Designing a minibinder against a Flavobacterium phosphohistidine phosphatase

Our target is a phosphohistidine phosphatase from Flavobacterium, and our binder is a helical miniprotein of 79 residues.

Here is the target sequence: MKFKLSLIRHAKSSWEFPLDDRLRPLNERGIANAEKMRIALIREQCIPQKVYTSPAVRARTTAKIIMENQEASFPILEIAEELYTFEANNLERFVKKMNPKFSSVFLFGHNNAITDFVNKFGDLFIPNVPTAGWVTIEFEAESWAAITKGKTIRFITPSAL

And here is the starting binder: MEEKKYTEEGKKAIEEFRKLVIKEAMEAEKQGKELSEKQLNKLYKAAEELIKKMTKEELENKGGDGDPKKVVEFFYDDY

A model of the two together, with the target as the first chain:
Amino acid sequence: MKFKLSLIRHAKSSWEFPLDDRLRPLNERGIANAEKMRIALIREQCIPQKVYTSPAVRARTTAKIIMENQEASFPILEIAEELYTFEANNLERFVKKMNPKFSSVFLFGHNNAITDFVNKFGDLFIPNVPTAGWVTIEFEAESWAAITKGKTIRFITPSAL
Amino acid sequence: MEEKKYTEEGKKAIEEFRKLVIKEAMEAEKQGKELSEKQLNKLYKAAEELIKKMTKEELENKGGDGDPKKVVEFFYDDY
């Protein structure tokens, strides 16, 4: 079975207000970059079966902007507390628990969890996944629990658009 | 997809630098602020050392970028 995992780091947030980390909103540049990535997602004709996001406001807002034109996908968006993590080991644990009926999944989360994950499980070294950056890894496995090394088939960033 | 070549030494240096950027960013976050001038200068010096460890090919693959400020900007991108 082929499983496609797209990991998207939240877009750039604002430090203008002394908010709890979970509540920091996107800044104007972050919103503009998320809009660029929405267009890129449409051009790639990538349709996920499931979307998970960290509960952080910056991640949820990034997911809403990028997935806006996926009208059928609003019911597929789920907030997952476990994605509020900065550690690749926690991200790996979440990925390996995912339901194998969803073979195309998007995750919205945080660095360094994402950069370390894609370097562990992908076949391409990525020095850093920037805010709003999008990496897709394709796996040959019987389930998410059984994934090993996959092929990085996509790395798209706002600055490259 | 075209693979960029990095030596194992280059990969390790990149990972260590990224961890340093993260450490400084988290320290600034605890104070509710972006990086201070002192933190930025620390990162610029570390970026100079990273650049020395990268091969000429690795630097050319990134557009010949030997500028420590641009290196820091590439890695310091909100946490």

Think of the site as three neighbouring regions. A target loop presents F125, P127 and N128. A middle stretch includes F86, N112 and D116. Beyond it lies a polar, charged region with R9, K12, D21, R24 and T131, alongside the ring of W15.

The structures and outcomes we discuss are computed, with effects on binding predicted by rating modelled interfaces rather than measured. Each trial changes the running best and is compared with it.

We begin with K62L, in the binder's third helix, where the lysine only grazes target P127. The replacement is far superior by the score, and we carry it forward. Leucine rests against P127, and binder F74 now reaches that proline too. The likely reason is that a proline ring offers a nonpolar surface, which suits leucine better than a flexible, charged lysine.

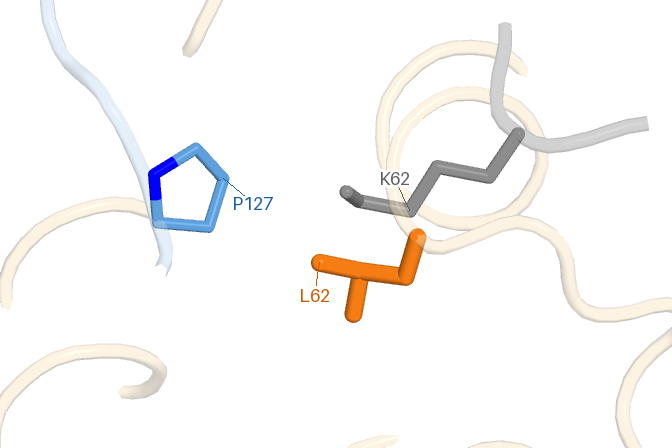
K62L beside target P127, with the old binder laid onto the new pose; in the close-ups the old side chain is gray, the new one orange and target residues blue. Dashes in these pictures mark polar contacts in a single prediction; the description keeps to bonds found in a majority of the models.

Staying here, L62E exchanges the leucine lying on P127 for glutamate. By the score, this is far inferior. Glutamate still meets P127, but binder F74 loses its contact there. Reaching the proline seems insufficient, since both charged residues do poorly at this position.

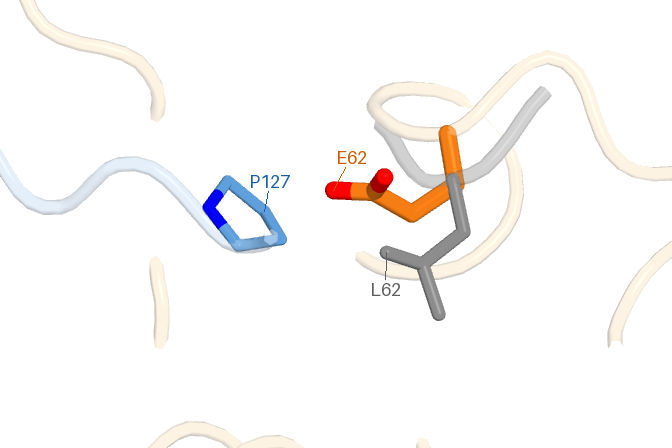
L62E beside target P127.

Now consider Y6I. This tyrosine, in the binder's opening loop, lies against target F125 and P127. The variant comes out inferior. Isoleucine keeps F125 but loses P127, which suggests that a shorter, branched side chain cannot span the pair.

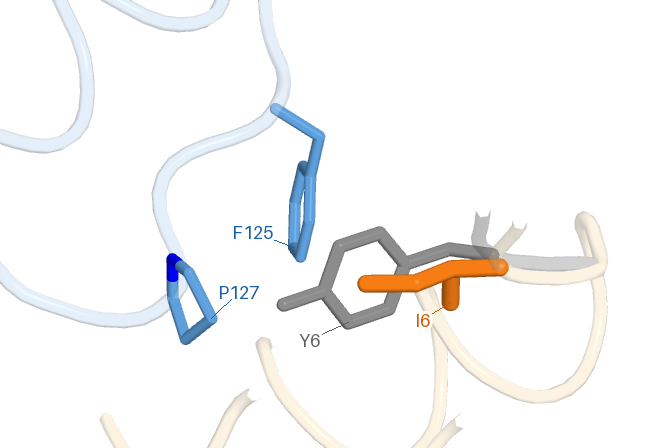
Y6I with target F125 and P127.

At the tip of the binder chain, M1V replaces a methionine that touches target L124, T152, R154 and F155. The score is essentially unchanged, and methionine stays. Valine contacts L124, I153 and R154, so a smaller nonpolar residue appears adequate here.

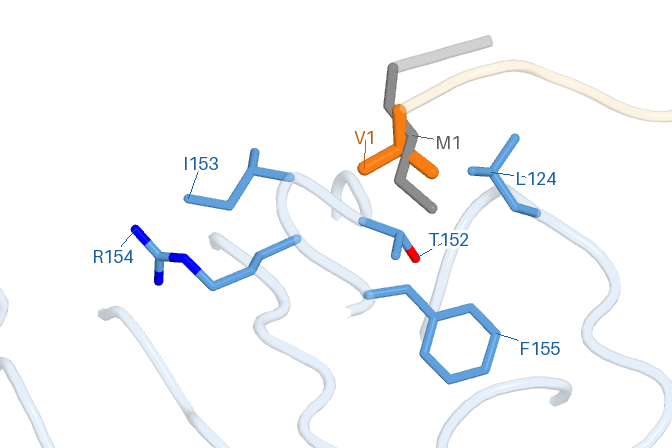
M1V with target L124, T152, I153, R154 and F155.

With Y6R we return to the tyrosine spanning target F125 and P127. The result is far inferior to the running best. The variant has no reliably predicted placement on the target, so we cannot describe the arginine's contacts. Plausibly, a charged group is a poor match for this nonpolar patch.

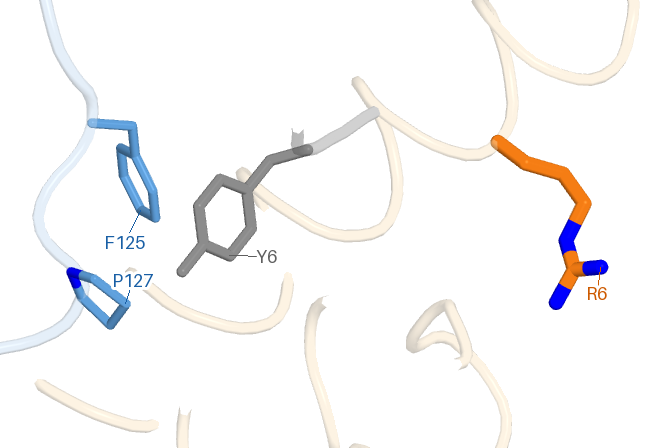
Y6R with target F125 and P127, the variant laid onto the earlier design's pose.

In the binder's tail, D77H replaces an aspartate that sits against target T131, hydrogen bonds to it, and uses its backbone to bond with target K12. This trial is inferior by the score. Histidine loses those contacts and merely brushes target R29, perhaps because its ring fits badly where the small acid sat.

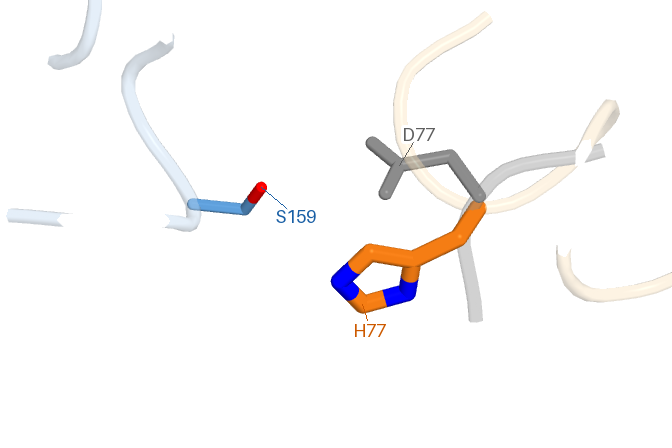
D77H with target S159, the old binder laid onto the new pose.

I22D changes a residue in the binder's first helix that leans on target N112. The two designs rank about level, and we keep isoleucine. Aspartate also touches N112, as binder R18 now does. The contact with this polar neighbour apparently does not require a hydrophobic side chain.

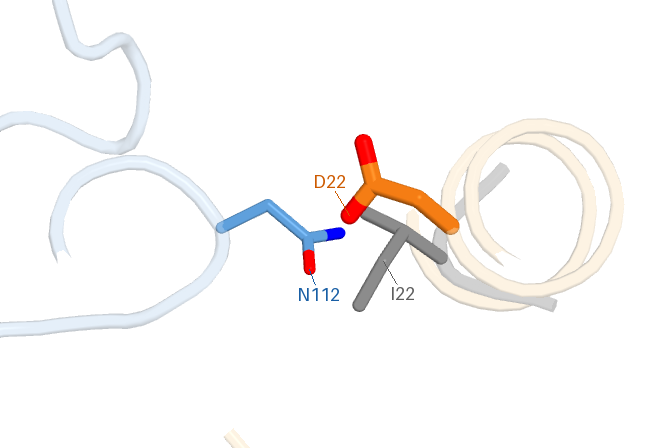
I22D beside target N112.

Y6F removes just the hydroxyl from the binder tyrosine on F125 and P127. The score places it below the running best. Phenylalanine retains both partners, but contacts disappear elsewhere: binder M1 with target F155, binder E3 with target L124, and binder F74 with P127. The hydroxyl may help position this region, although it shows no hydrogen bond to the target that would explain the preference.

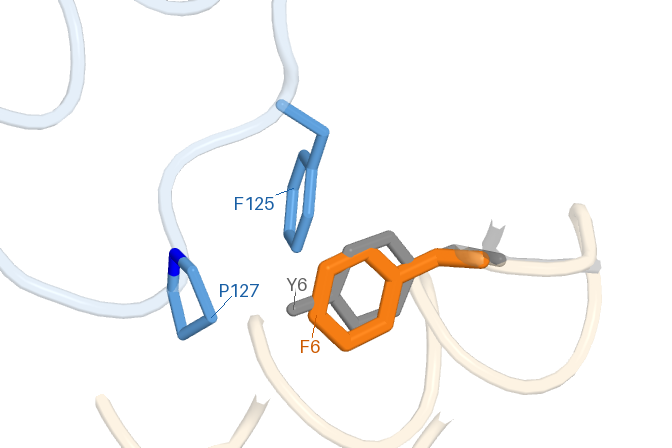
Y6F with target F125 and P127.

In a binder loop, G32I adds a side chain where glycine scarcely reaches target W15. It makes no appreciable difference to the score, so glycine remains. Isoleucine finds no lasting partner, and the contacts gained and lost elsewhere may simply cancel.

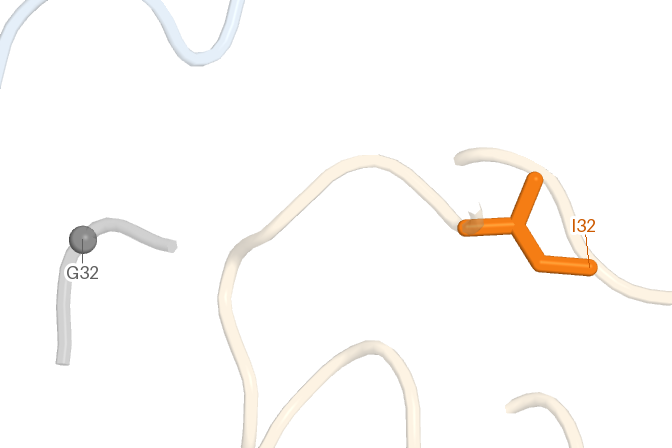
G32I with the old binder laid onto the new pose and no target residue near enough to draw.

D77A trims the tail aspartate that bonds to target T131 and K12. This replacement proves inferior. Alanine preserves the backbone bond to K12 but loses T131, and new contacts from binder D78 to target P130 and T131 seem not to compensate. Together with histidine, this points to the value of aspartate's own hold on T131.

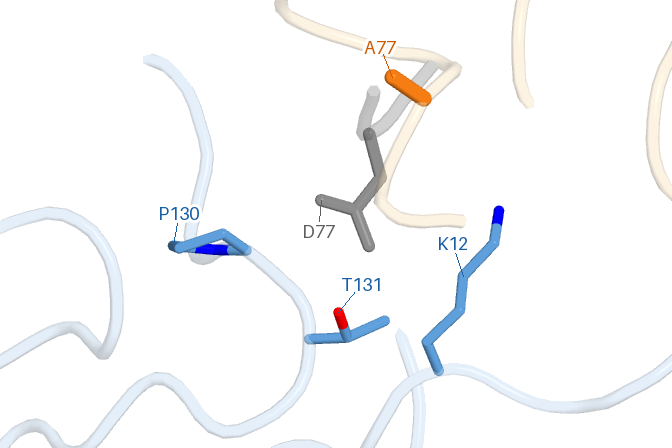
D77A with target K12, P130 and T131.

In the binder's fourth helix, F75Q replaces a ring seated against target P127 and N128. The variant is far inferior by the score. Glutamine hardly engages either residue, binder F74 leaves P127, and binder R18 loses its salt bridge to target D116. We can infer that the ring both covers the target loop and supports neighbouring contacts.

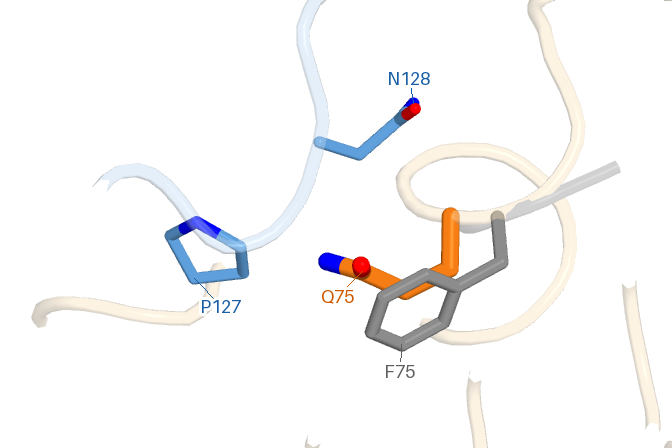
F75Q with target P127 and N128.

E29K reverses a charge in the binder's first helix, where glutamate rests on target W15, close to target D21. It is superior by the score and joins L62 in the running best. Lysine keeps W15 and forms a salt bridge with D21, while binder D77 gains one with target K12. Turning repulsion into attraction probably explains the gain, even though the lysine lies near the target's positive R58.

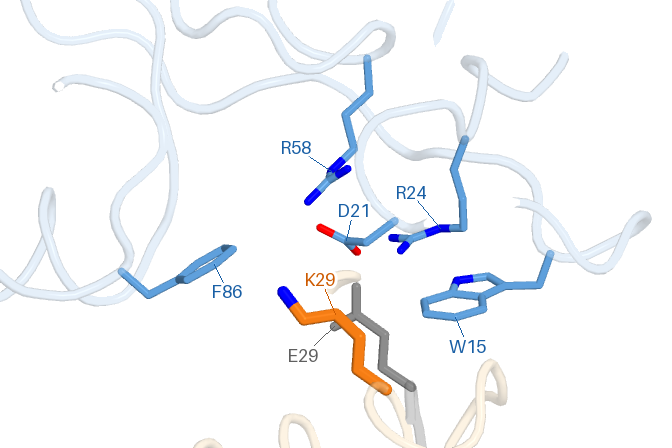
E29K with target W15, D21, R24, R58 and F86.

I22F revisits the binder isoleucine touching target N112. Phenylalanine ranks as superior, and we carry it forward. It keeps N112 and extends to target F86, while binder Y79 gains a hydrogen bond to N112 and binder R18 loses one. Contact between the two aromatic rings is the likely benefit, since neither isoleucine nor aspartate reaches F86.

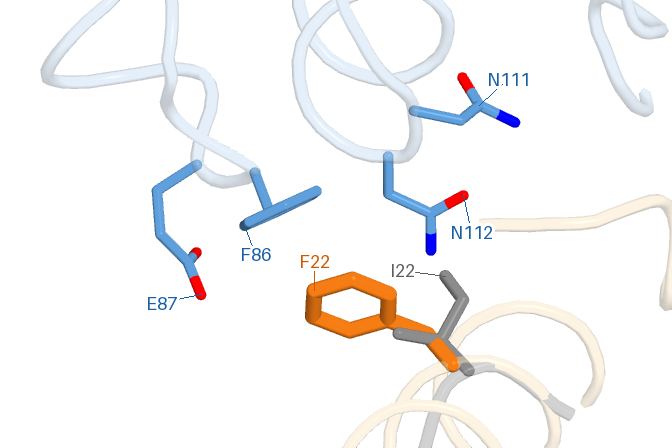
I22F with target F86, E87, N111 and N112.

E34F replaces a binder loop glutamate lying against target W15. By the score, the new design is inferior. Phenylalanine touches W15 without adding a partner, and hydrogen bonds are lost from binder D77 to target R9 and from binder Y79 to target N112. The local contact does not explain the result; the cost may lie in the tail.

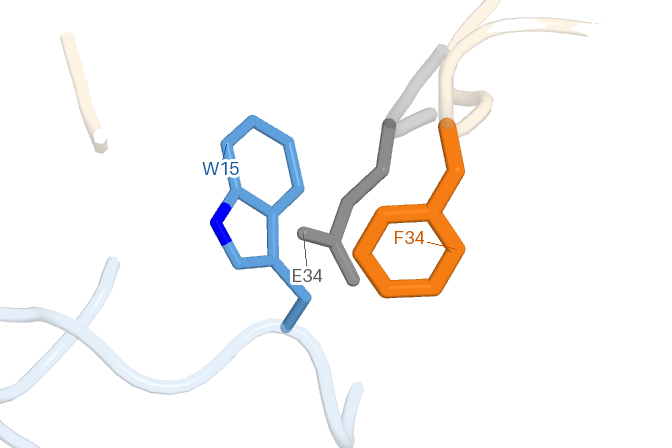
E34F beside target W15.

F74N changes a fourth-helix binder residue that covers target P127 and N128 and bonds to N128 through its backbone. The outcome is inferior to the running best. Asparagine keeps only the backbone bond, and the tail loses hydrogen bonds to target W15 and N112. The ring's nonpolar surface seems to matter here as well.

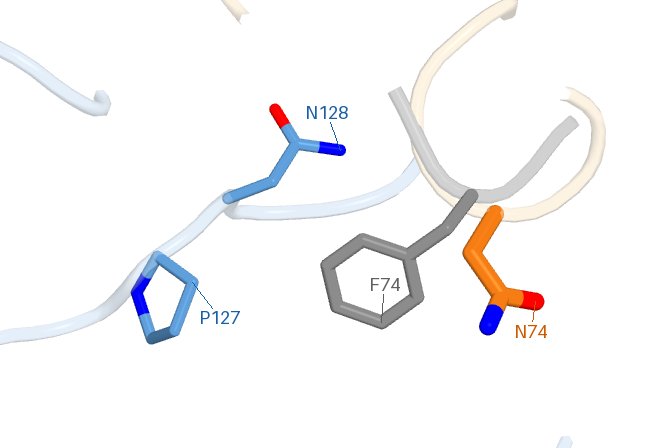
F74N with target P127 and N128.

F22H puts histidine in place of the binder ring contacting target F86 and N112. The score holds about steady, and phenylalanine stays. Histidine keeps both contacts and adds a hydrogen bond to target E87. This fits the idea that either flat ring serves, provided it reaches F86.

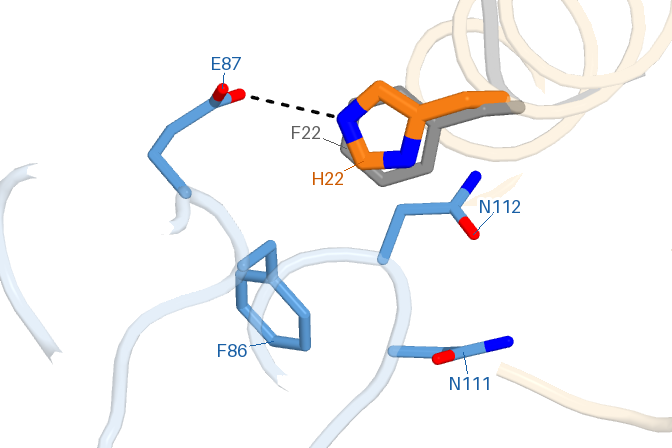
F22H with target F86, E87, N111 and N112.

The best design overall therefore carries K62L, E29K and I22F. It is far superior to the start by the score, and its interface is predicted with confidence.

Here is its sequence: MEEKKYTEEGKKAIEEFRKLVFKEAMEAKKQGKELSEKQLNKLYKAAEELIKKMTKEELENLGGDGDPKKVVEFFYDDY

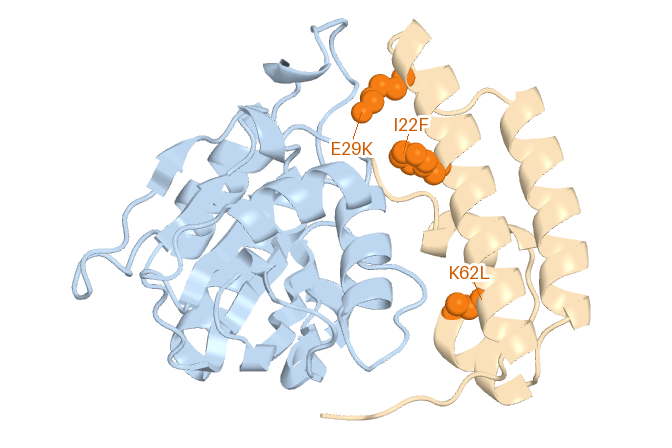
The whole final complex, with the target pale blue, the binder pale orange and the side chains that differ from the start as orange spheres.

So what does this target want from a binder? Above all, the predictions favor nonpolar cover over its F125, P127 and N128 loop, supplied by leucine at binder position 62, phenylalanines at 74 and 75, and tyrosine specifically at 6. They also favor a ring at 22 that reaches target F86, a positive charge at 29 facing target D21, and aspartate at 77 to bond with target T131. Binder positions 1 and 32 tolerate the replacements tried.

For predicted binding, the changes most worth avoiding are a charge at 62, arginine at 6 and glutamine at 75. Asparagine at 74, an acid at 29 and histidine or alanine at 77 are also disfavored, as is phenylalanine at 34, which reminds us that an added ring is not a benefit everywhere.